# Designing a minibinder against a Rhodobacterales GNAT acetyltransferase

The target is an acetyltransferase (GNAT) family protein from Rhodobacterales.

Target sequence: MNRVKFRQLQPNDPALAQAFDVMRAAFAGMEGRIDPPSSLESMTLESLQRTADDAEFWVAGDPVVGTVTLTPKEKVLYVGKLAVTDPRQGLGRALMELAEERAVVLGYDWLELQSRVELVEVHAVFKALGYREIARTTHDGFKRPTAILFRKKIS

Starting binder sequence: MDTSGFSEESKEAVKLFFEALAKGDSKKYGKLFIFLAAKLTEEQLEIFVKENVKRFHFPPANN

Predicted complex (target, then binder):
């Protein structure tokens, strides 16, 4: 995977269907670990196409083997929809490095992402990548925190 | 990854963790992580987490 090529998808790119499948498969492995269920359970190809209008939608490989979305916010570049087909190849880390490169190019000092409170092994990974917890948030209808907001300062 | 200082129980748990990770069995590797975090020294946990960073795909980072 070290030589996997990254490309940004335009809205209506045929590869969005492959990206959709990659995200659904990666998320299925987390079923039953998080509450509430992820919004990906209700995601459609059309909703994903709209994401490509408002964010940078990056894929790795042809056929697609990895995804990440990068959404400009006021102070941060927000990282979402990170998924890979094969976790053993270092592709997730490579996509996070791409996110850092894009933050520099776009002029952002911060990357931001969130992870559900249940995913303690994922929290350890983001902390090892230099992210720190800055807040906890709560989905509607819950009386406890459900997600953790992480940020990393980009040098 | 050098596990020479890990107990035999922890070496087996590390093996099972990465097998579960490769299968996407999130409940299993989540439970194994909690087990290892309780058993490993801080130095051993750092070694384990660094290897996890190299191998782990991140779940979708959204609500």
């Amino acid at each position: 995977m070290n030589r996997v090529k990254f490309r940004q998808l335009q809205p209506n790119d045929p590869a969005l269907a492959q990206a959709f499948d990659v995200m659904r498969a990666a998320f299925a492995g987390m079923e039953g670990r998080i509450d509430p269920p992820s919004s990906l359970e209700s995601m459609t190809l059309e909703s994903l196409q709209r994401t490509a209008d408002d964010a940078e939608f990056w894929v790795a490989g042809d056929p697609v083997v990895g995804t990440v979305t990068l959404t400009p916010k006021e102070k941060v570049l927000y990282v979402g929809k990170l998924a890979v087909t094969d976790p053993r190849q270092g592709l997730g880390r490579a996509l996070m490095e791409l996110a850092e490169e894009r933050a520099v190019v776009l002029g952002y000092d911060w990357l931001e992402l969130q992870s559900r409170v249940e995913l303690v092994e994922v929290h350890a990974v983001f902390k090892a990548l230099g992210y720190r917890e800055i807040a906890r948030t709560t989905h509607d209808g819950f009386k406890r925190p459900t997600a953790i907001l992480f940020r990393k300062k980009i040098s | 990854m050098d596990t020479s200082g890990f107990s035999e129980e922890s070496k087996e748990a590390v093996k099972l963790f990465f097998e579960a990770l490769a299968k996407g069995d999130s409940k299993k590797y989540g439970k194994l992580f909690i087990f290892l975090a309780a058993k490993l020294t801080e130095e051993q946990l750092e070694i384990f987490v660094k290897e996890n960073v190299k191998r782990f795909h991140f779940p979708p980072a959204n609500n």

All structures and binding effects described here are computed predictions, not laboratory measurements.

## Round 1: L21R + A22K

In the binder's first helix, L21 grazes target P87 and A22 packs against target R88. L21R + A22K leaves the binder's predicted hold on the target looser than in the starting design. The variant has no reliable pose to read contacts from, but both new side chains are positive and may be repelled by R88.

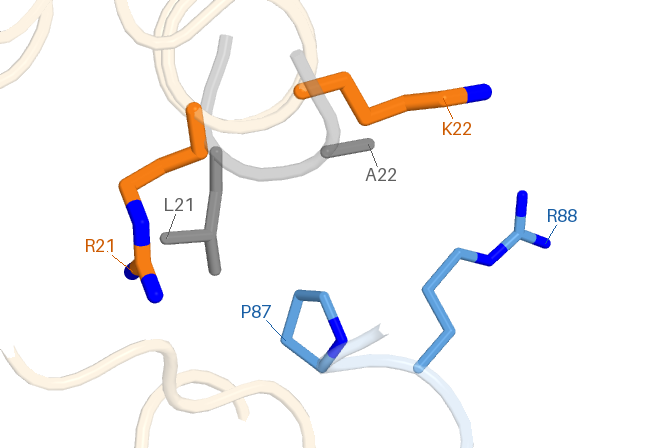
L21R + A22K near target P87 and R88, with old side chains in gray, new ones in orange and target residues in blue. Here and below, any dashes link polar atoms that lie close in one sampled model; some don't hold up in repeat predictions, and the text doesn't count them.

## Round 2: F33K + N62T

F33, in the binder's second helix, rests on target V120, E121 and A124, while N62 in the tail brushes the region around target K81 and Q114. When F33K + N62T is introduced into the best design so far, predicted binding is greatly weakened. The pose is uncertain. Losing an aromatic ring from a largely nonpolar helix face is a plausible cause, though N62T may contribute.

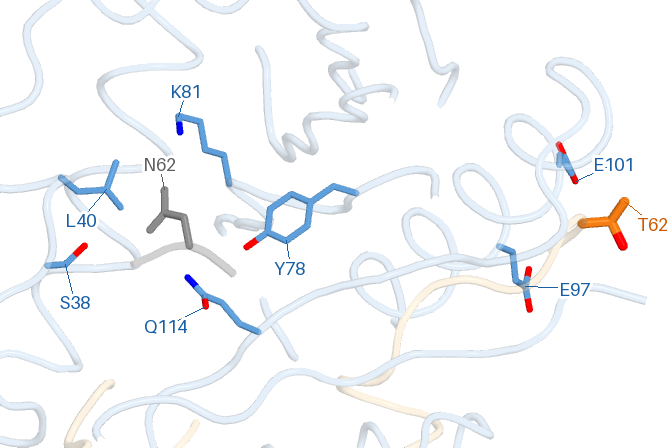
N62T, overlaid on the earlier pose, with target S38, L40, Y78, K81 and Q114.

## Round 3: A22L + F56A

Binder A22 lies against target R88, and F56, at the start of the tail, packs on target V122 and V125. Flag on A22L + F56A: possibly no change in predicted affinity. L22 still packs on R88, A56 only skims target P87, G92 and V125, and binder N63 gains a hydrogen bond to target Y78. Either the ring at 56 matters little or the other changes offset its loss. Neither swap is kept.

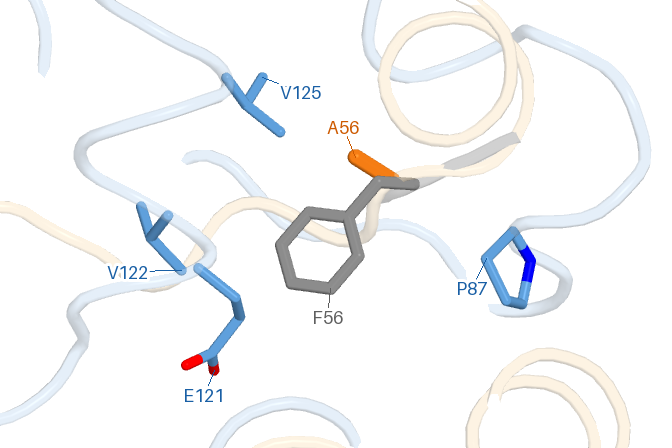
F56A with target P87, E121, V122 and V125.

## Round 4: S26E + N62R

S26, in the binder's second helix, hydrogen-bonds to target R33, partly through backbone, while binder N62 makes only light contact. The S26E + N62R variant is expected to show weaker binding than the best design so far. No dependable pose emerges. Glutamate could pair with an arginine in principle, but may be too long to preserve serine's close bonding, and N62R brings positive charge near target K81.

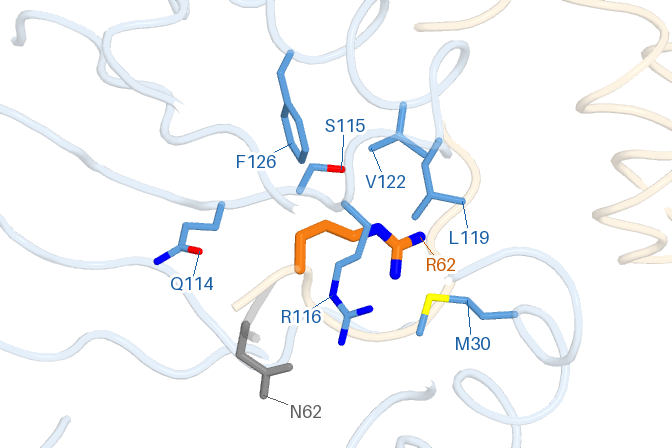
N62R with target M30, Q114, R116, L119, V122 and F126.

## Round 5: A22I + S26T + F33V + F58V

Binder A22 meets target R88, S26 bonds to target R33, and F33 covers target V120, E121 and A124. F58, in the tail, sits among target L82, G92, M96, V125 and F126. With all these swaps, the binder should, by prediction, bind far less avidly than the best design so far. Its placement is unresolved. Valine probably fills neither aromatic site well, but the loss cannot be pinned on one swap.

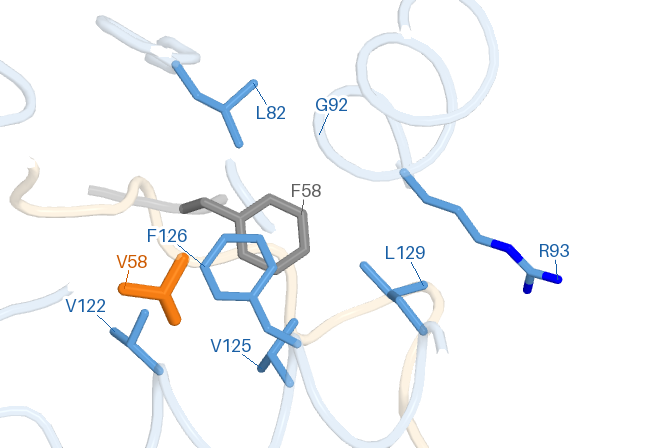
F58V with target L82, G92, R93, V122, V125, F126 and L129.

## Round 6: K54L + F56Y

K54, in the binder's third helix, just reaches target G90, and binder F56 packs on target V122 and V125. K54L + F56Y leaves the modelled hold on the target about as it was.

The pose shifts, however. L54 packs on target L129, and Y56 only grazes target P87, R88 and Q89. Binder F33 gains target V125, and binder I34 gains target R33 and E121. Meanwhile, binder A22 leaves target R88, binder K27 leaves target G32, and binder S26 loses its backbone bond to target R33. Gains and losses appear to cancel, and the starting design stays.

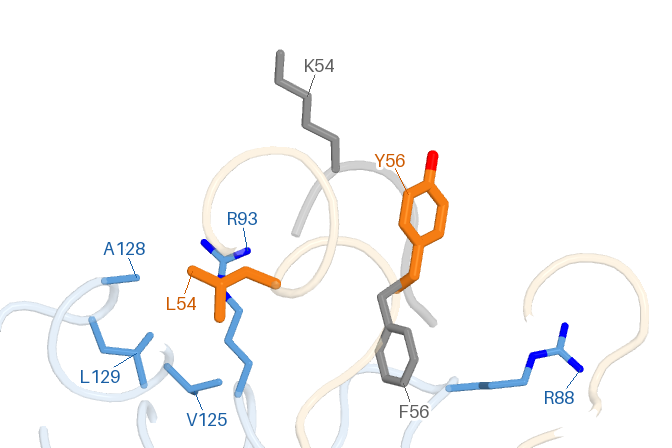
K54L + F56Y, with the old binder overlaid on the new pose, near target R88, R93, V125, A128 and L129.

## Round 7: F33K + K54Q

Binder F33 lies on target V120, E121 and A124, whereas K54 hardly contacts target G90. When F33K + K54Q enters the best design so far, computed binding is sharply weakened. The model cannot place the variant with confidence. F33K has now fared badly with different partners, suggesting that a possible charge pair with E121 does not replace the ring's packing.

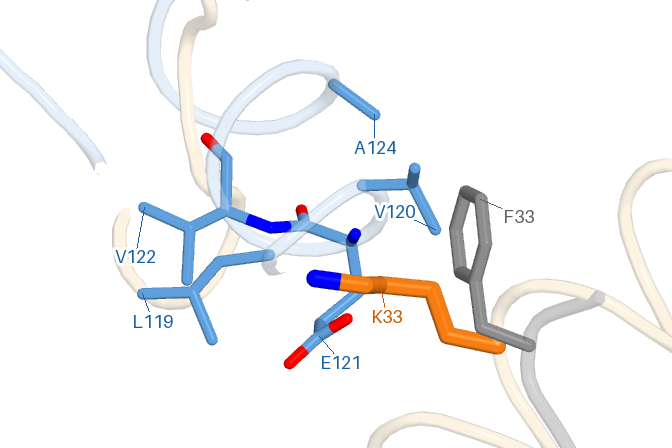
F33K, overlaid on the earlier pose, with target L119, V120, E121, V122 and A124.

## Round 8: V49W + N63A

V49, in the binder's third helix, packs on target A124. The terminal N63 lightly touches target S39, Q114, R116 and H139. Flag on V49W + N63A: possible large loss of predicted affinity. There is no trustworthy pose. Tryptophan may be too bulky where valine fits against a target helix, although the effect of N63A is not separated.

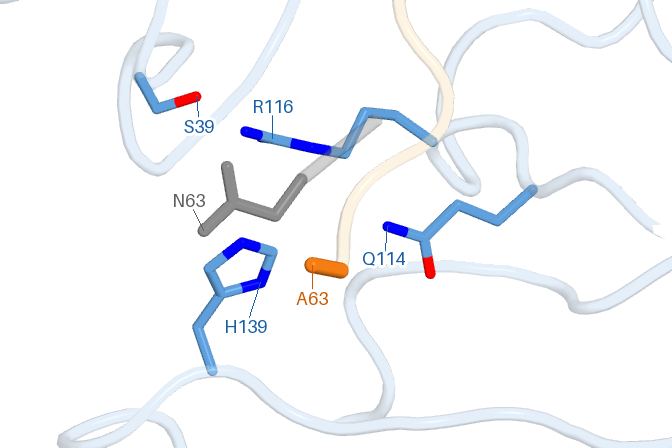
N63A, overlaid on the earlier pose, with target S39, Q114, R116 and H139.

## Round 9: D25W + H57N

D25, in the loop before the binder's second helix, has no consistent target contact, while H57 in the tail packs on target V84 and P87. The D25W + H57N variant is predicted to show much weaker binding than the best design so far. Its pose is unsettled. Asparagine offers less packing surface than histidine, and removing an aspartate just before a helix could destabilize the binder itself.

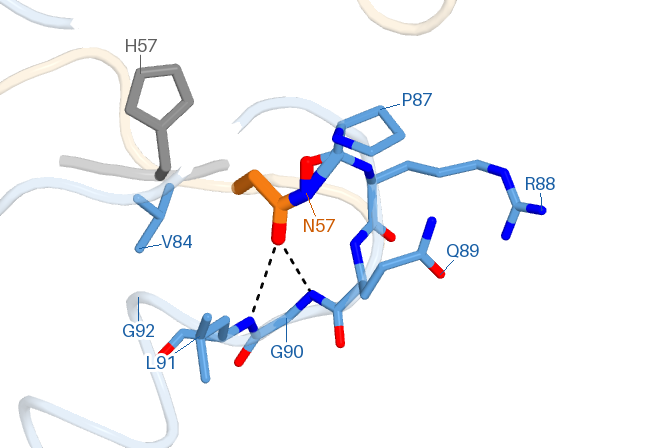
H57N with target V84 and the stretch from P87 to G92.

## Round 10: Y29F + G30D + F33M + N63I

Along the binder's second helix, Y29 packs on target E121, G30 skims target R33 and E121, and F33 covers target V120, E121 and A124. Binder N63 is only loosely engaged. The binder carrying these swaps is expected to bind less avidly than the best design so far. Without a firm pose the cause is open, though the cluster of changes facing E121 is a candidate.

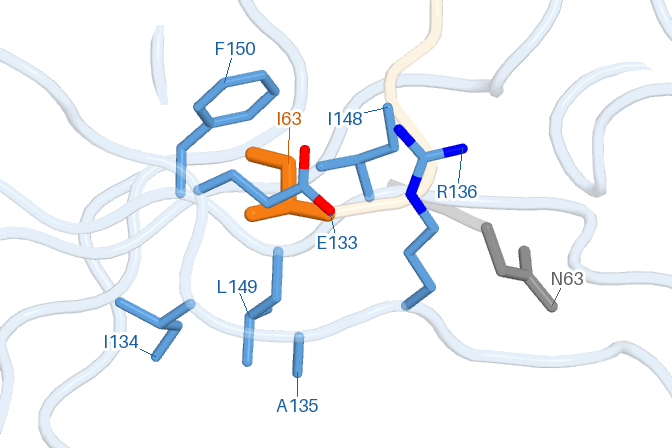
N63I, overlaid on the earlier pose, with target E133 to R136 and I148 to F150.

## Round 11: G30D + F33M

Binder G30 sits near target R33 and E121, and binder F33 packs on the target helix around E121. G30D + F33M leaves the predicted hold looser than in the best design so far. Again no clear pose forms, and the loss evidently does not require Y29F or N63I. Aspartate may crowd or repel E121, and flexible methionine may cover the helix less well than a flat ring.

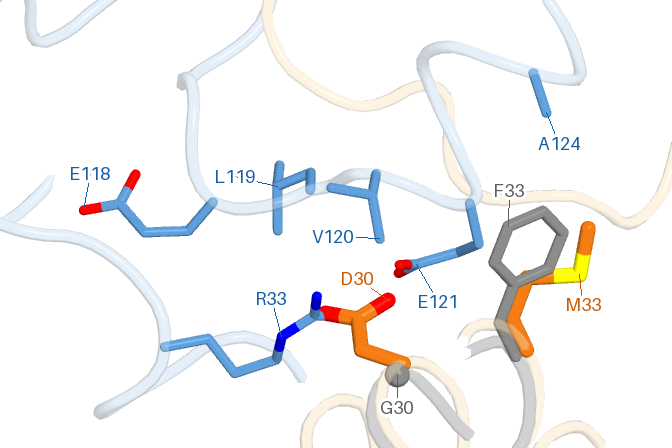
G30D + F33M, overlaid on the earlier pose, with target R33, E118, L119, V120, E121 and A124.

## Round 12: F33M + A61E

Binder F33 packs on target V120, E121 and A124, and A61 in the tail grazes target Q114. When F33M + A61E is introduced, modelled binding is greatly weakened. The pose is again doubtful. The drop exceeds that of G30D + F33M, which hints that glutamate at 61 is less welcome than aspartate at 30, perhaps because the tail has little room for a charge.

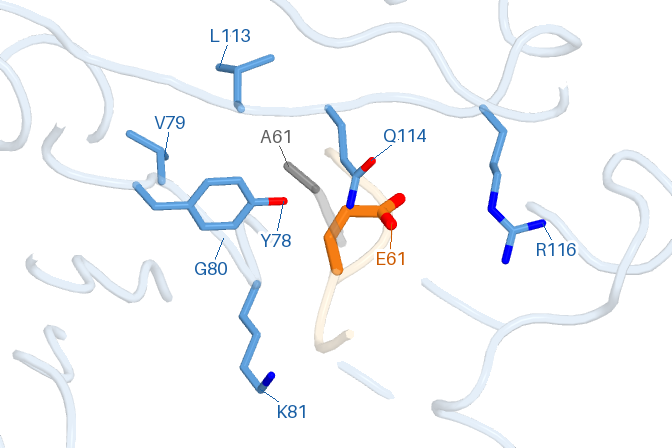
A61E with target Y78, V79, G80, K81, L113, Q114 and R116.

## Round 13: G30E + H57W

Binder G30 lies close to target R33 and E121, and binder H57 rests on target V84 and P87. Flag on G30E + H57W: possible loss of predicted affinity. No convincing pose is found. As in rounds 10 and 11, an acid at 30 accompanies a loss, consistent with repulsion by E121, but tryptophan could also be too large at 57.

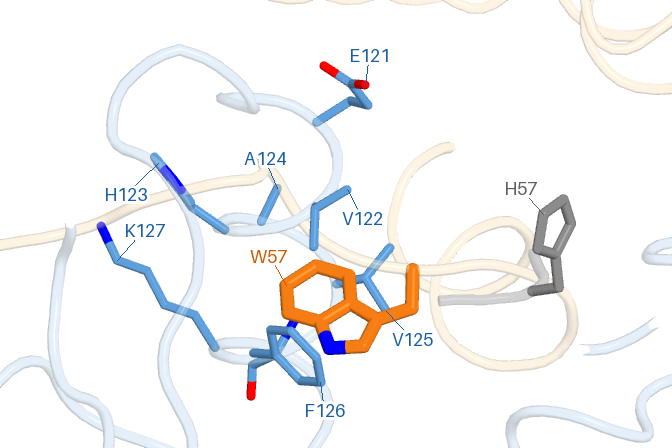
H57W, overlaid on the earlier pose, with target E121 through K127.

## Round 14: K27N + F33K + V53L + P59V

Binder K27 packs on target G32 and R33, and F33 on target V120, E121 and A124. Binder V53 meets target V125, and P59 meets target M30 and V122. This variant is expected to show far weaker binding than the best design so far. Its position on the target is uncertain. F33K is shared with earlier large losses, so little can be inferred about the other swaps.

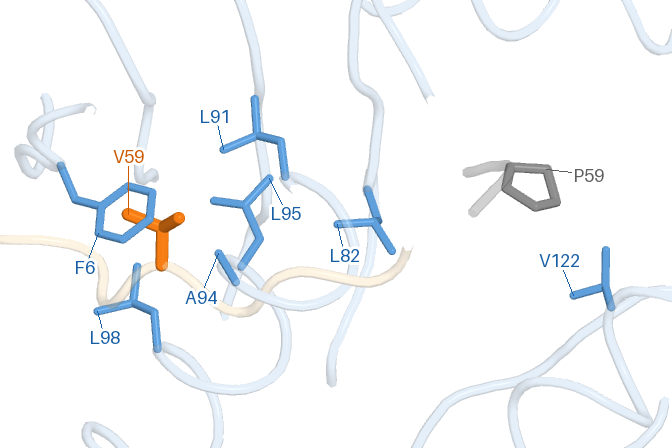
P59V, overlaid on the earlier pose, with target F6, L82, L91, A94, L95, L98 and V122.

## Round 15: G30Y + F58D

Binder G30 has marginal contact with target R33 and E121, while F58 occupies the pocket lined by target L82, G92, M96, V125 and F126. In the model, the binder with G30Y + F58D should bind much less avidly than the best design so far. No pose is secure. Burying aspartate in a nonpolar pocket is probably costly, and tyrosine may not fit where glycine sat.

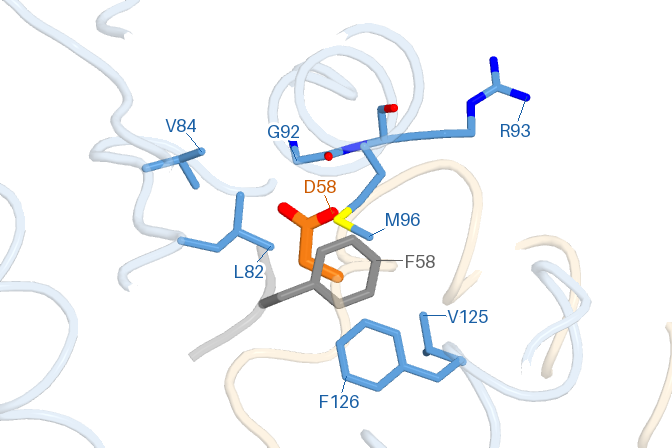
F58D with target L82, V84, G92, R93, M96, V125 and F126.

## Round 16: V53T + K54Y + F58Y + N63Q

Binder V53 packs on target V125, and F58 fills the pocket by target L82 and F126. Binder K54 grazes target G90, and N63 brushes the area around target R116. Together, these swaps leave the predicted hold tighter than in the best design so far, and all are carried forward.

T53 hydrogen-bonds to target R93, and Q63 makes a backbone hydrogen bond with target R116. Y58 stays in the pocket, adding target R93 and L129 but losing F126, while Y54 only skims the target loop around G90. Binder V49 gains target V125, and binder K27 loses target R33. Adding polar bonds while keeping a ring in the pocket may explain the gain, but no swap is isolated.

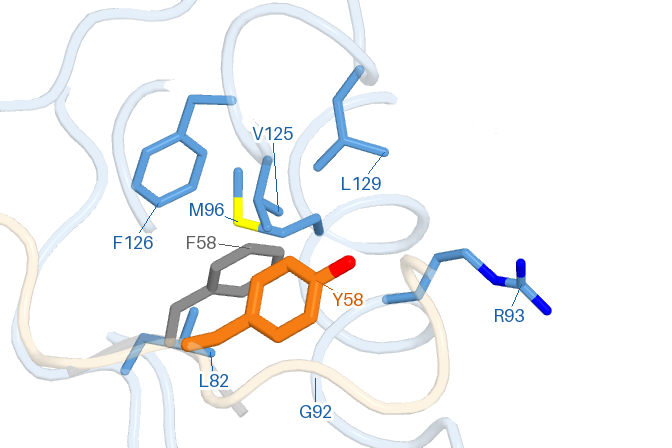
F58Y with target L82, G92, R93, M96, V125, F126 and L129.

## Round 17: R55H + P59F

R55, at the end of the binder's third helix, lightly touches target P87, and binder P59 packs on target M30 and V122. When R55H + P59F is introduced into the best design so far, predicted binding is severely weakened. The variant lacks a reliable pose and is dropped. Proline may hold the tail in shape, which would also fit round 14, although neither round tests it alone.

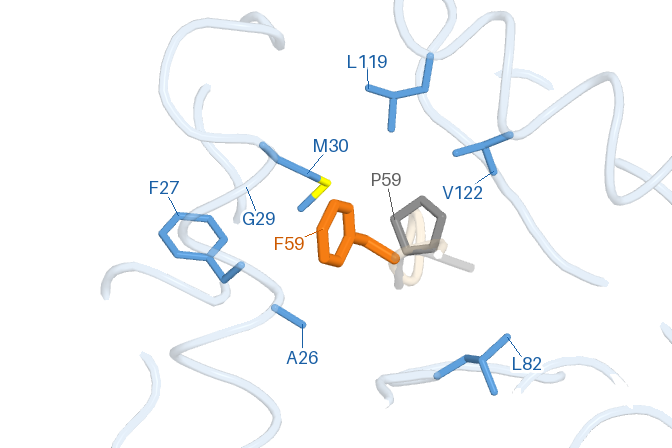
P59F with target A26, F27, G29, M30, L82, L119 and V122.

## Round 18: A22E + P60I

Binder A22 packs on target R88, and P60 in the tail lies against target F27 and L40. Flag on A22E + P60I: possible large gain in predicted affinity. Both swaps are kept.

E22 retains the packing and adds a salt bridge to R88, the charge opposite to that tried in round 1. I60 packs on target G80, L82, L113 and F126 and forms backbone-to-backbone hydrogen bonds with target K81 and L82. Unlike proline, isoleucine has a backbone NH and favors an extended chain, which probably lets the tail pair with the target like a strand.

Binder P59 now reaches target F27. Binder Y58 gains target V122 and a hydrogen bond to the backbone of target R93, while giving up packing on R93, M96 and L129. How the gain divides between the swaps is unknown.

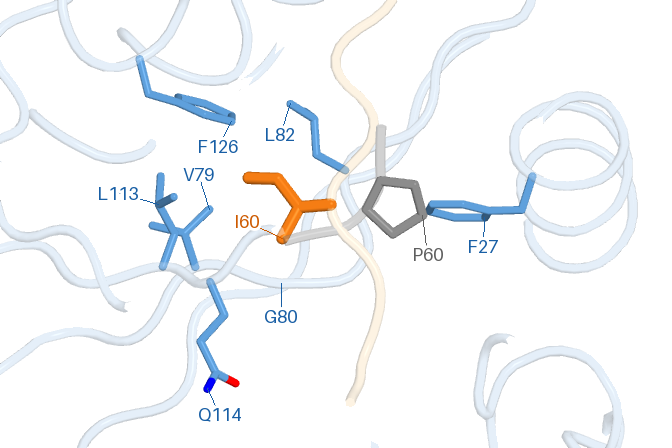
P60I with target F27, V79, G80, L82, L113, Q114 and F126.

## Round 19: I34K + Y58F

I34, in the binder's second helix, packs on target V120. Binder Y58 sits among target L82, G92, V122, V125 and F126 and bonds to the backbone of target R93. The I34K + Y58F variant is predicted to show stronger binding than the best design so far, and it is adopted.

K34 still packs on V120, and F58 keeps the pocket contacts without the hydrogen bond. Binder S26 gains target G29, binder K27 regains target R33, and binder H57 bonds to the backbone of target A26. Binder Q63 loses a backbone bond to target H139. The contacts do not clearly explain the gain, but improvements with both F58Y and its reversal suggest that the ring matters more than the hydroxyl.

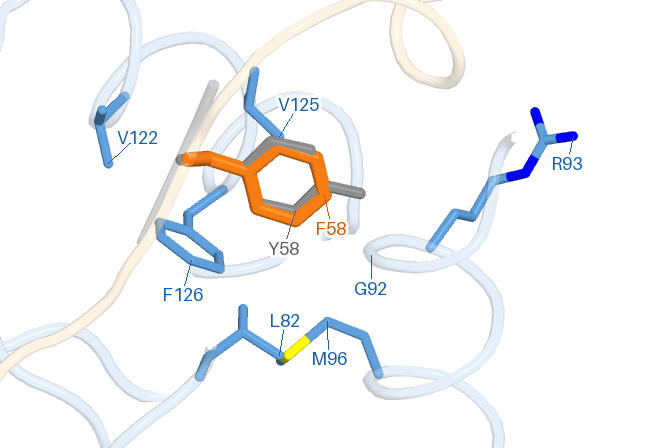
Y58F with target L82, G92, R93, M96, V122, V125 and F126.

## The best design overall

The round 19 design carries A22E + I34K + V53T + K54Y + P60I + N63Q. It has a confidently modelled interface and is predicted to bind far better than the start.

Final binder sequence: MDTSGFSEESKEAVKLFFEALEKGDSKKYGKLFKFLAAKLTEEQLEIFVKENTYRFHFPIANQ

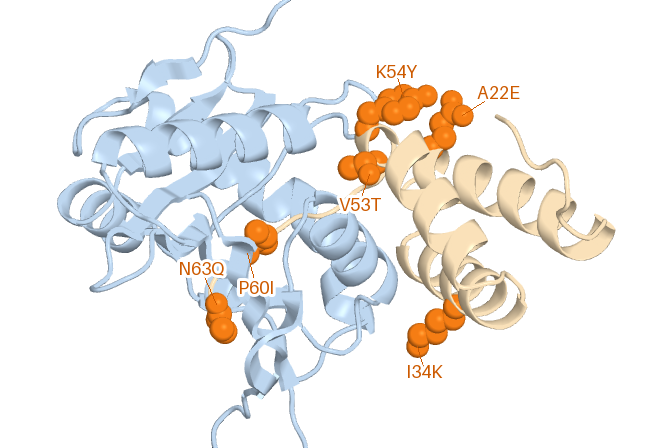
The final complex, with the target in pale blue, the binder in pale orange and side chains that differ from the start as orange spheres.

## What this target wants from a binder

The predictions favor a tail that combines nonpolar packing with backbone pairing. Binder position 58 suits an aromatic ring in the pocket formed by target L82, G92, V122, V125 and F126. Beside it, P59 rests on target F27 and M30, and a branched hydrophobic residue at 60 packs on target L113 and F126 while pairing with the backbone of K81 and L82. A small A61 fits against target F27 and L40, and H57 meets target A26 and P87.

On the binder's helices, they favor phenylalanine at 33 and a compact valine at 49, both against the target helix from V120 to V125. Serine at 26 hydrogen-bonds to target R33, and an acid at 22 complements target R88. Positions 34, 54 and 56 appear more tolerant.

The predictions argue against replacing F33 or P59, and against valine or aspartate at 58, tryptophan at 49, acids at 30 or 61, and positive charge facing target R88. Every swap was tested alongside others, so these preferences are inferences, best supported where they recur, as at positions 33 and 58.